# Mutating a minibinder against an Oedothorax gibbosus LRRCT protein

The target was an LRRCT domain-containing protein from Oedothorax gibbosus.

Target sequence: MFPRRTKLRIIGLSYNKISTLPSDIFSDMPFLEQVFLAGNMMAVLPEETFQPVMSQLKILTVRGNPIKCDCSIAWVLQERVVKGNCYAPKAIRDKPFSQLTRRDIRC

Starting minibinder: MKKKRVDFPPKDDDNGDYYRFEIEVDGDNIIIKFFDEDGDIVFVKIFPLSPSFLADLYEEFEDFPEEDYEEGEKIKDVIKDEIKELLEED

The two are predicted to dock like this:
Amino acid sequence: MFPRRTKLRIIGLSYNKISTLPSDIFSDMPFLEQVFLAGNMMAVLPEETFQPVMSQLKILTVRGNPIKCDCSIAWVLQERVVKGNCYAPKAIRDKPFSQLTRRDIRC
Amino acid sequence: MKKKRVDFPPKDDDNGDYYRFEIEVDGDNIIIKFFDEDGDIVFVKIFPLSPSFLADLYEEFEDFPEEDYEEGEKIKDVIKDEIKELLEED
């Protein structure tokens, strides 16, 4: 659990075997600028979890997670600060989000 | 559980975001926290305590403050030394 203080700017959680995050984990963090979640075990990137901080984030890295790239991650296509790659479906495995299209995720 | 607290030296022209840091080794994790002068946490990093993570440690330290801790010594280098010291303790 992180403190619910308003001054937190950087959270580093890479390589922690995280599969899910509490949906409110980033609530009340108006100064949060950087989130590092590389090398975890997340298959889903819920928009609800990240939405509270997306307007001010400078980077959100999720490289090396087993992310299922379907319509549920369409929100990521409009977010240049989100750095990651797909794991599923197999046809687009390892494709970086920067090269992902709505056709790729059938949305 | 191992814990180390390191205060920053007084700053002359402080617009400072950082006043103190703490390093904690707690079970399978290394936890680094930076505090401002009001005692609020402004930075947190958590690493697994695993030898296989050493190759990625440099990337996780990429955004650490580049300012000096003391003349000729960077904060990130102090943190790396303190982590090594804590890992060598019984």
């Amino acid at each position: 659990m992180f403190p619910r203080r308003t001054k937190l700017r950087i959270i580093g959680l890479s390589y922690n075997k995280i599969s899910t995050l509490p949906s409110d984990i980033f609530s009340d963090m108006p100064f949060l600028e950087q989130v590092f979640l590389a090398g975890n075990m997340m298959a889903v990137l819920p928009e609800e979890t990240f939405q509270p901080v997306m307007s001010q984030l400078k980077i959100l890295t999720v490289r090396g997670n087993p992310i299922k790239c379907d319509c549920s991650i369409a929100w990521v296509l409009q977010e240049r600060v989100v750095k990651g790659n797909c794991y599923a479906p197999k046809a687009i495995r390892d494709k970086p989000f920067s090269q992902l299209t709505r056709r790729d995720i059938r949305c | 559980m191992k814990k180390k607290r390191v205060d920053f030296p007084p700053k002359d022209d402080d617009n400072g975001d950082y006043y103190r840091f703490e390093i904690e080794v707690d079970g399978d994790n290394i936890i680094i926290k930076f505090f401002d002068e009001d005692g609020d946490i402004v930075f947190v990093k958590i690493f697994p305590l695993s030898p296989s993570f050493l190759a990625d440690l440099y990337e996780e330290f990429e955004d650490f403050p580049e300012e000096d801790y003391e003349e000729g010594e960077k904060i990130k280098d102090v943190i790396k030394d303190e982590i090594k010291e804590l890992l060598e303790e019984d």

All structures and binding changes here were computed by a predictive model, not measured.

## Step 1: p.Asp40Ala + p.Val42Asp

Predicted binding with p.Asp40Ala + p.Val42Asp worsened relative to the template, the best design so far. The binder's loop residue Asp40 had formed salt bridges with target Arg5 and Lys7, while Val42, on binder strand 4, lay against Lys7 and shared backbone hydrogen bonding with target Arg9. The variant could not be placed reliably, leaving either mutation's role unclear.

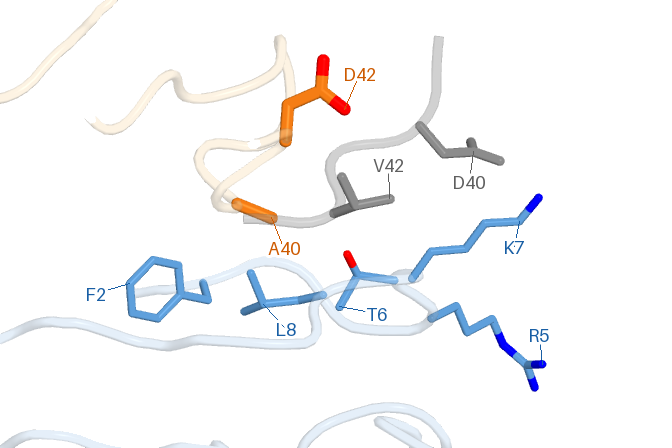
p.Asp40Ala + p.Val42Asp near target Arg5 and Lys7, with old side chains gray, new ones orange and target residues blue. These views use one predicted model apiece and draw its polar contacts as dashes; some don't hold up in repeat predictions, and the text doesn't count them.

## Step 2: p.Ile46Asn

With p.Ile46Asn, predicted affinity fell. Ile46, also on strand 4, had touched target Leu13 and made backbone hydrogen bonds to Gly12 and Asn16. No dependable bound structure emerged. Asparagine tends to disfavor strands, so it may have unsettled this pairing.

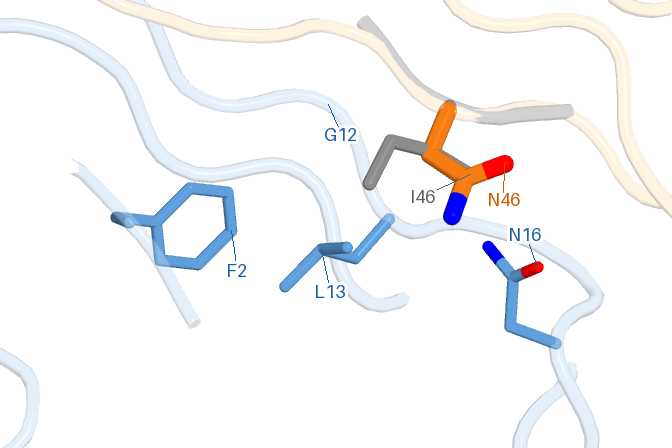
p.Ile46Asn laid onto the template's pose, near target Gly12, Leu13 and Asn16.

## Step 3: p.Phe53Arg + p.Asp63Leu

The p.Phe53Arg + p.Asp63Leu design was predicted to bind about as strongly as the template. On binder helix 1, Arg53 rested against target Tyr15 as phenylalanine had. Leu63 kept the contact with target Phe36, reached Ile59 and made a backbone hydrogen bond to Gln34. Binder Phe64 also met target Ile10, but the added nonpolar contact brought no net benefit.

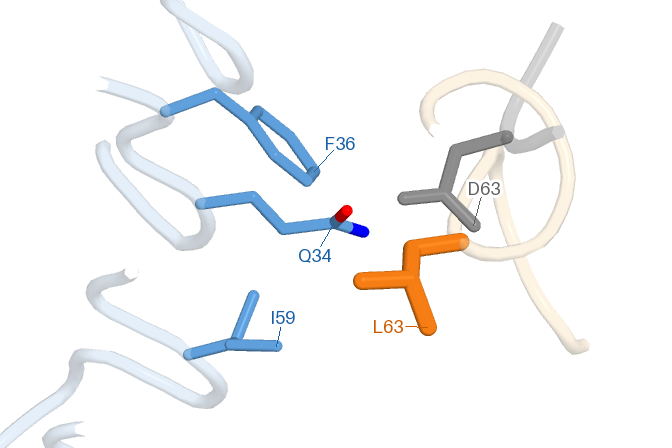
p.Asp63Leu beside target Gln34, Phe36 and Ile59.

## Step 4: p.Phe53Ala + p.Phe64Leu

Modelled binding strength for p.Phe53Ala + p.Phe64Leu seemed higher than for the template, and both mutations were kept. Ala53 gave up the packing against target Tyr15, and binder loop position 64 had no persistent target contact before or after. The contacts did not explain the gain.

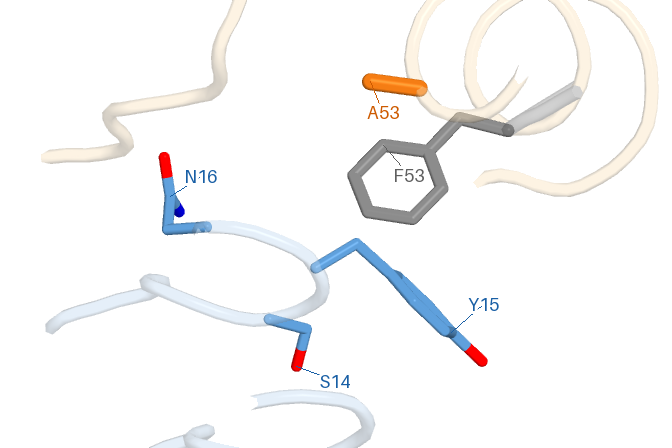
p.Phe53Ala near target Ser14, Tyr15 and Asn16.

## Step 5: p.Lys45Phe

Applied to the template, p.Lys45Phe yielded a tighter predicted binder and was carried forward. On strand 4, lysine had touched only target Gly12, whereas phenylalanine also covered Ile10. Glycine leaves room for a ring, and isoleucine offers a greasy surface, which probably explained the fit.

Nearby, binder Phe43 gained contact with target Arg9, and binder Glu60 with target Ser14 and Phe36. Binder Pro48 lost touch with target Asn16.

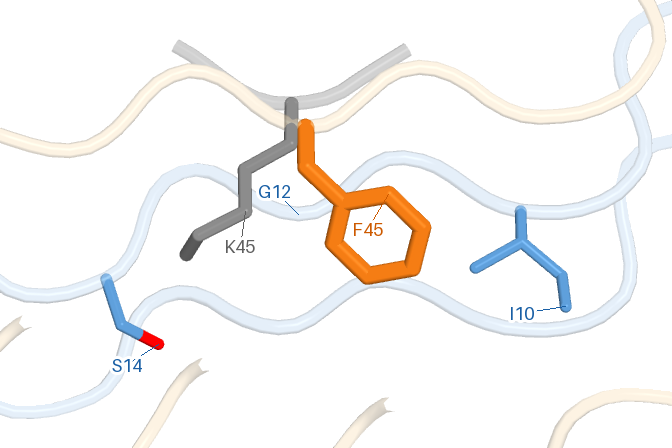
p.Lys45Phe over target Ile10, Gly12 and Ser14.

## Step 6: p.Phe43Met + p.Phe47Lys + p.Glu60Gln

The p.Phe43Met + p.Phe47Lys + p.Glu60Gln variant was a weaker predicted binder than the template. Met43 kept target Ile10 but lost Arg9, and Lys47 kept target Ser14 but lost Gly12. On the helix, Gln60 preserved glutamate's hydrogen bond to Ser14 and its packing against Phe36, while binder Asp56 gained a hydrogen bond to Ser14. Thinner packing along the strand may have mattered, though no mutation was isolated.

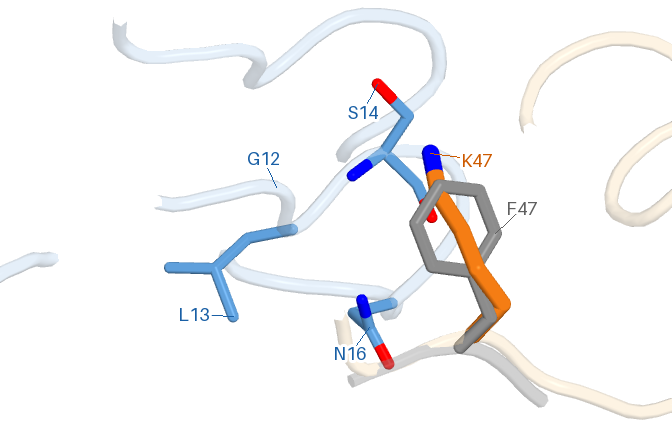
p.Phe47Lys near target Gly12, Ser14 and Asn16.

## Step 7: p.Val42Leu + p.Phe47Gln + p.Asp56Glu

Predicted binding with p.Val42Leu + p.Phe47Gln + p.Asp56Glu improved greatly, making this the new template. Leu42 retained the backbone hydrogen bonds to target Arg9 and Ile10 and added packing against Lys7. Gln47 only grazed target Ser14 and Asn16, where phenylalanine had lain against Gly12 and Ser14.

On the helix, Asp56 had touched and hydrogen-bonded to target Tyr15. Glu56, one carbon longer, lost that bond but packed against Tyr15 and Ala38 and formed a salt bridge with target Arg63. Binder Phe45 also reached target Phe36 and binder Ser52 met Tyr15, while binder Val44 left target Leu8. The extra reach at 42 and 56 plausibly helped, but the credit belonged to the trio.

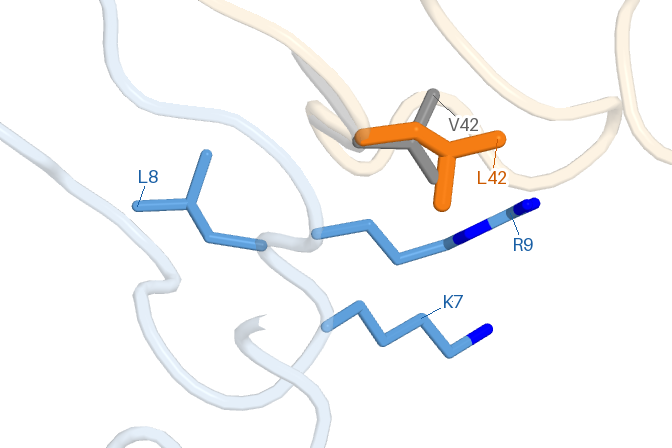
p.Val42Leu alongside target Lys7, Leu8 and Arg9.

## Step 8: p.Ile41Ser + p.Pro48Gln + p.Glu60Asp

With p.Ile41Ser + p.Pro48Gln + p.Glu60Asp, computed affinity fell. Loop residue Ile41 had nestled against target Leu8, but the small, polar serine only brushed Lys7 and Leu8. Gln48 traded proline's packing against target Tyr15 for backbone hydrogen bonding, and Asp60 kept glutamate's contacts. Binder Val44 also lost target Ile11, so reduced nonpolar packing was a plausible cause.

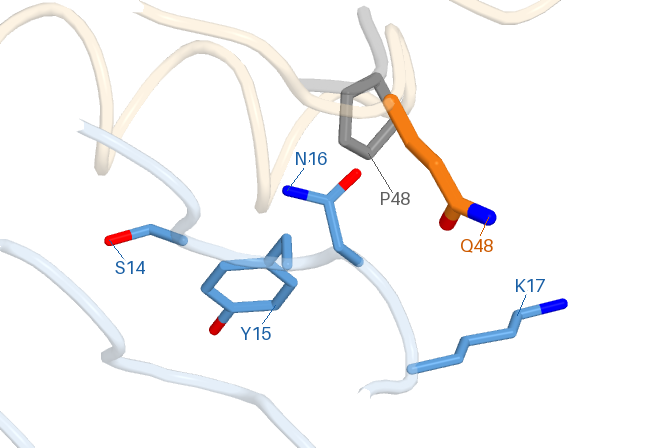
p.Pro48Gln near target Ser14, Tyr15 and Asn16.

## Step 9: p.Val44Asn + p.Ser52Glu

The p.Val44Asn + p.Ser52Glu design was expected to bind about as strongly as the template, which stayed in place. Asn44 lost valine's packing against target Phe2 and Ile11 but held the backbone hydrogen bonds to Ile10 and Gly12. Glu52 touched target Tyr15 as serine had. At 44, the backbone appeared to matter more than the side chain.

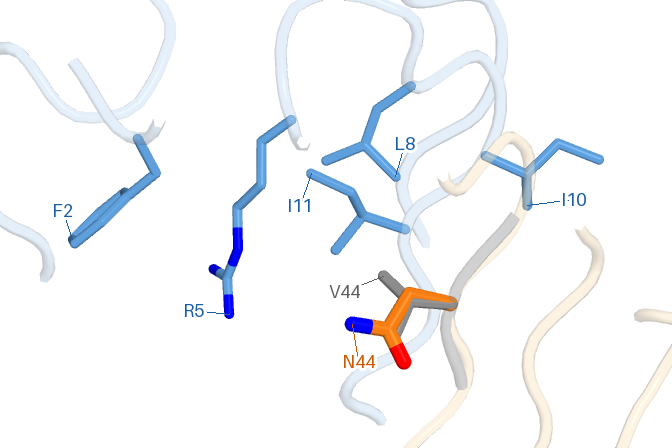
p.Val44Asn near target Phe2, Ile10 and Ile11.

## Step 10: p.Phe43Leu

Modelled binding strength for p.Phe43Leu seemed level with the template. Leucine kept target Ile10 but lost Arg9, which binder Asp17 now touched. A smaller hydrophobic side chain apparently sufficed, suggesting that the same lost contact did not by itself explain step 6.

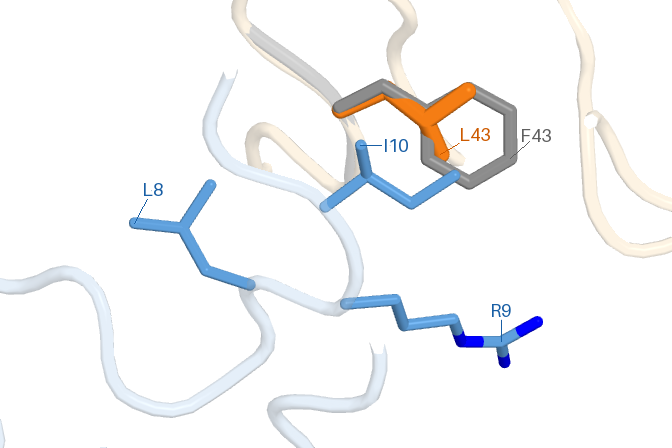
p.Phe43Leu beside target Arg9 and Ile10.

## Step 11: p.Ser52Glu

Applied alone, p.Ser52Glu yielded a predicted binder equivalent to the template. Both side chains leaned on target Tyr15 from the helix, and the new charge found no salt bridge. This made it less likely that Glu52 had masked a cost of Asn44 in step 9.

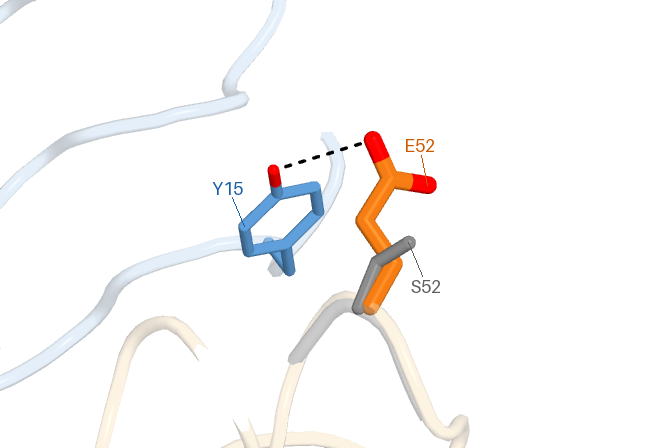
p.Ser52Glu next to target Tyr15.

## Step 12: p.Asn29Lys

The p.Asn29Lys variant was little different from the template in predicted binding. On binder strand 3, asparagine had made no lasting target contact, while the longer lysine hydrogen-bonded to target Asn16. Such a bond may gain little when it competes with water.

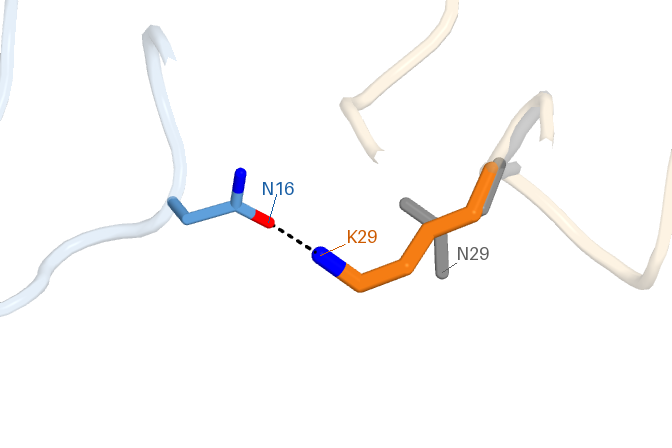
p.Asn29Lys near target Asn16.

## Step 13: p.Ile46Gln

Predicted binding with p.Ile46Gln held. Glutamine lost the packing against target Leu13 but preserved the backbone hydrogen bonds to Gly12 and Asn16. Polarity alone therefore seemed unlikely to explain step 2. Glutamine suits strands better than asparagine, although this later template may also have been more forgiving.

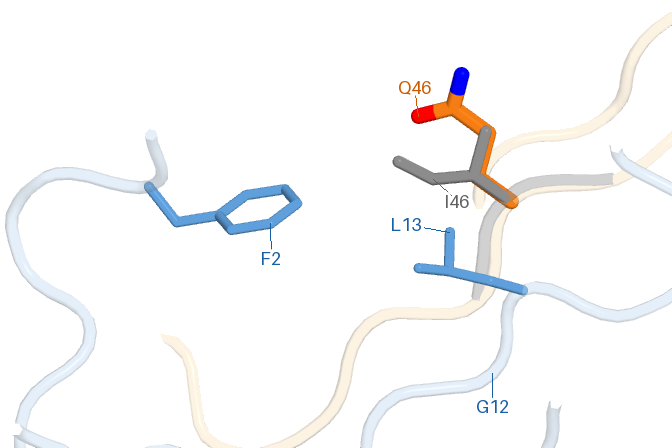
p.Ile46Gln near target Phe2, Gly12 and Leu13.

## Step 14: p.Phe45Tyr

With p.Phe45Tyr, computed affinity stayed about where it was. Tyrosine lost contact with target Gly12 but still covered Ile10 and Phe36, consistent with an aromatic ring being the useful feature.

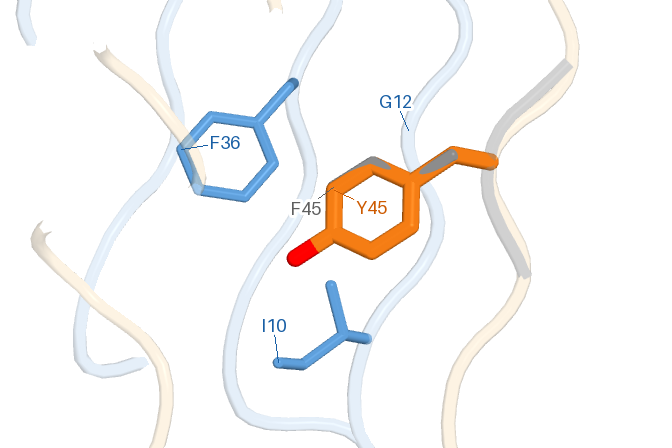
p.Phe45Tyr over target Ile10, Gly12 and Phe36.

## Step 15: p.Glu59Asp

The p.Glu59Asp design was predicted to bind about as strongly as the template. Neither acid at this helix position engaged the target consistently, so shortening it had little to disturb.

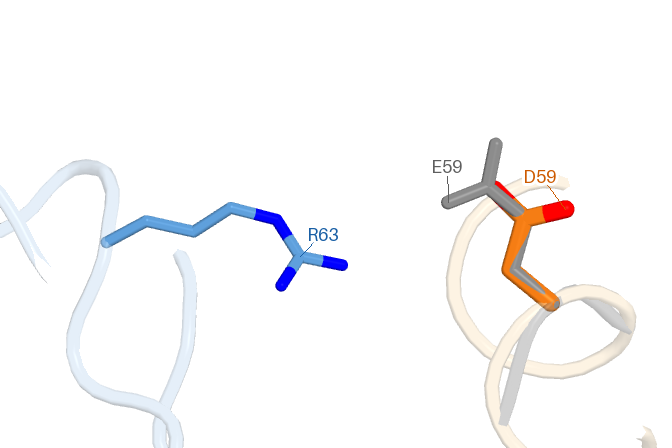
p.Glu59Asp with target Arg63.

## Step 16: p.Glu60Trp

Modelled binding strength for p.Glu60Trp seemed far lower than for the template. Tryptophan kept target Phe36, reached Ile10 and hydrogen-bonded to Gln34, but gave up the bond to Ser14. Binder Glu56 picked up Ser14 while losing target Ala38 and the Arg63 salt bridge. Binder Asp63 lost its backbone hydrogen bond to Gln34, and binder Val44 regained target Leu8. The bulky ring probably displaced the helix, costing more than its own contacts returned.

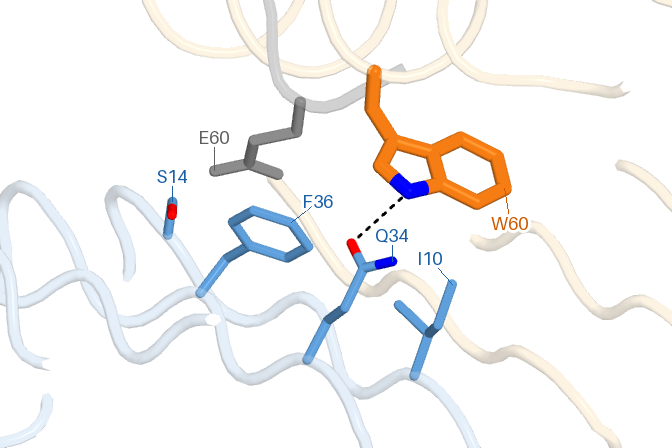
p.Glu60Trp among target Ile10, Ser14, Gln34 and Phe36.

## Step 17: p.Gln47Leu + p.Ser52Val + p.Ala53Ile

Applied to the template, p.Gln47Leu + p.Ser52Val + p.Ala53Ile yielded a much looser predicted binder. Leu47 lost glutamine's light touch on target Ser14 and Asn16, and Val52 left target Tyr15. Ile53 touched Tyr15, as Ala53 by now did. Binder Leu57 gained Tyr15 and binder Asp63 packed against target Gln34, but binder Glu56 lost its packing with Tyr15 and Ala38, and binder Phe45 lost target Phe36. Valine and isoleucine branch close to the backbone and may have reseated the helix, though no single mutation could be blamed.

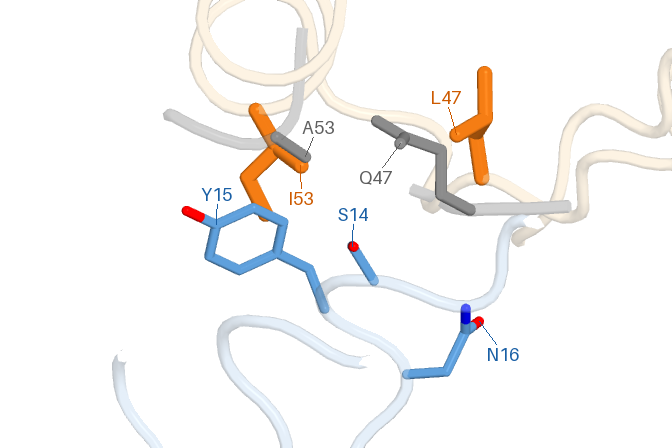
p.Gln47Leu + p.Ala53Ile near target Ser14, Tyr15 and Asn16.

## The final design

The best design came from step 7 and carried p.Val42Leu + p.Lys45Phe + p.Phe47Gln + p.Phe53Ala + p.Asp56Glu + p.Phe64Leu. It was predicted to bind far better than the start, with a confidently modelled interface.

Final minibinder: MKKKRVDFPPKDDDNGDYYRFEIEVDGDNIIIKFFDEDGDILFVFIQPLSPSALAELYEEFEDLPEEDYEEGEKIKDVIKDEIKELLEED

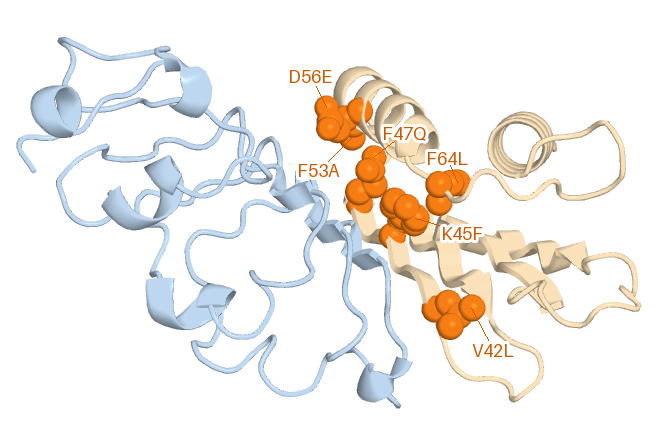
The final complex, with the target pale blue, the binder pale orange and side chains that differ from the start as orange spheres.

## What this target wants

The predictions favored a binder strand whose backbone, at 42, 44 and 46, paired with target Arg9, Ile10 and Gly12. Side chains at 44 and 46 were partly negotiable. The clearest preference was an aromatic ring at 45, over target Ile10 and Phe36, with phenylalanine or leucine at 43 beside it.

The best model also placed binder Asp36, Asp38 and Asp40 around target Lys7, with Leu42 against it, and binder Asp17 by target Arg9. Nonpolar Ile41 and Pro48 covered target Leu8 and Tyr15. On the helix, it used a small residue at 53, a glutamate at 56 long enough to reach target Arg63, and another at 60 contacting target Ser14 and Phe36. Most of these choices were tested only in combination, if at all.

The predictions argued against tryptophan at 60 and, on the starting design, asparagine at 46. They also disfavored removing the acid at 40 while adding one at 42, trading away the nonpolar side chains at 41 and 48 while shortening 60, and making 47, 52 and 53 greasier together. Extra contacts were no guarantee of better predicted binding, especially when they came at the expense of existing ones.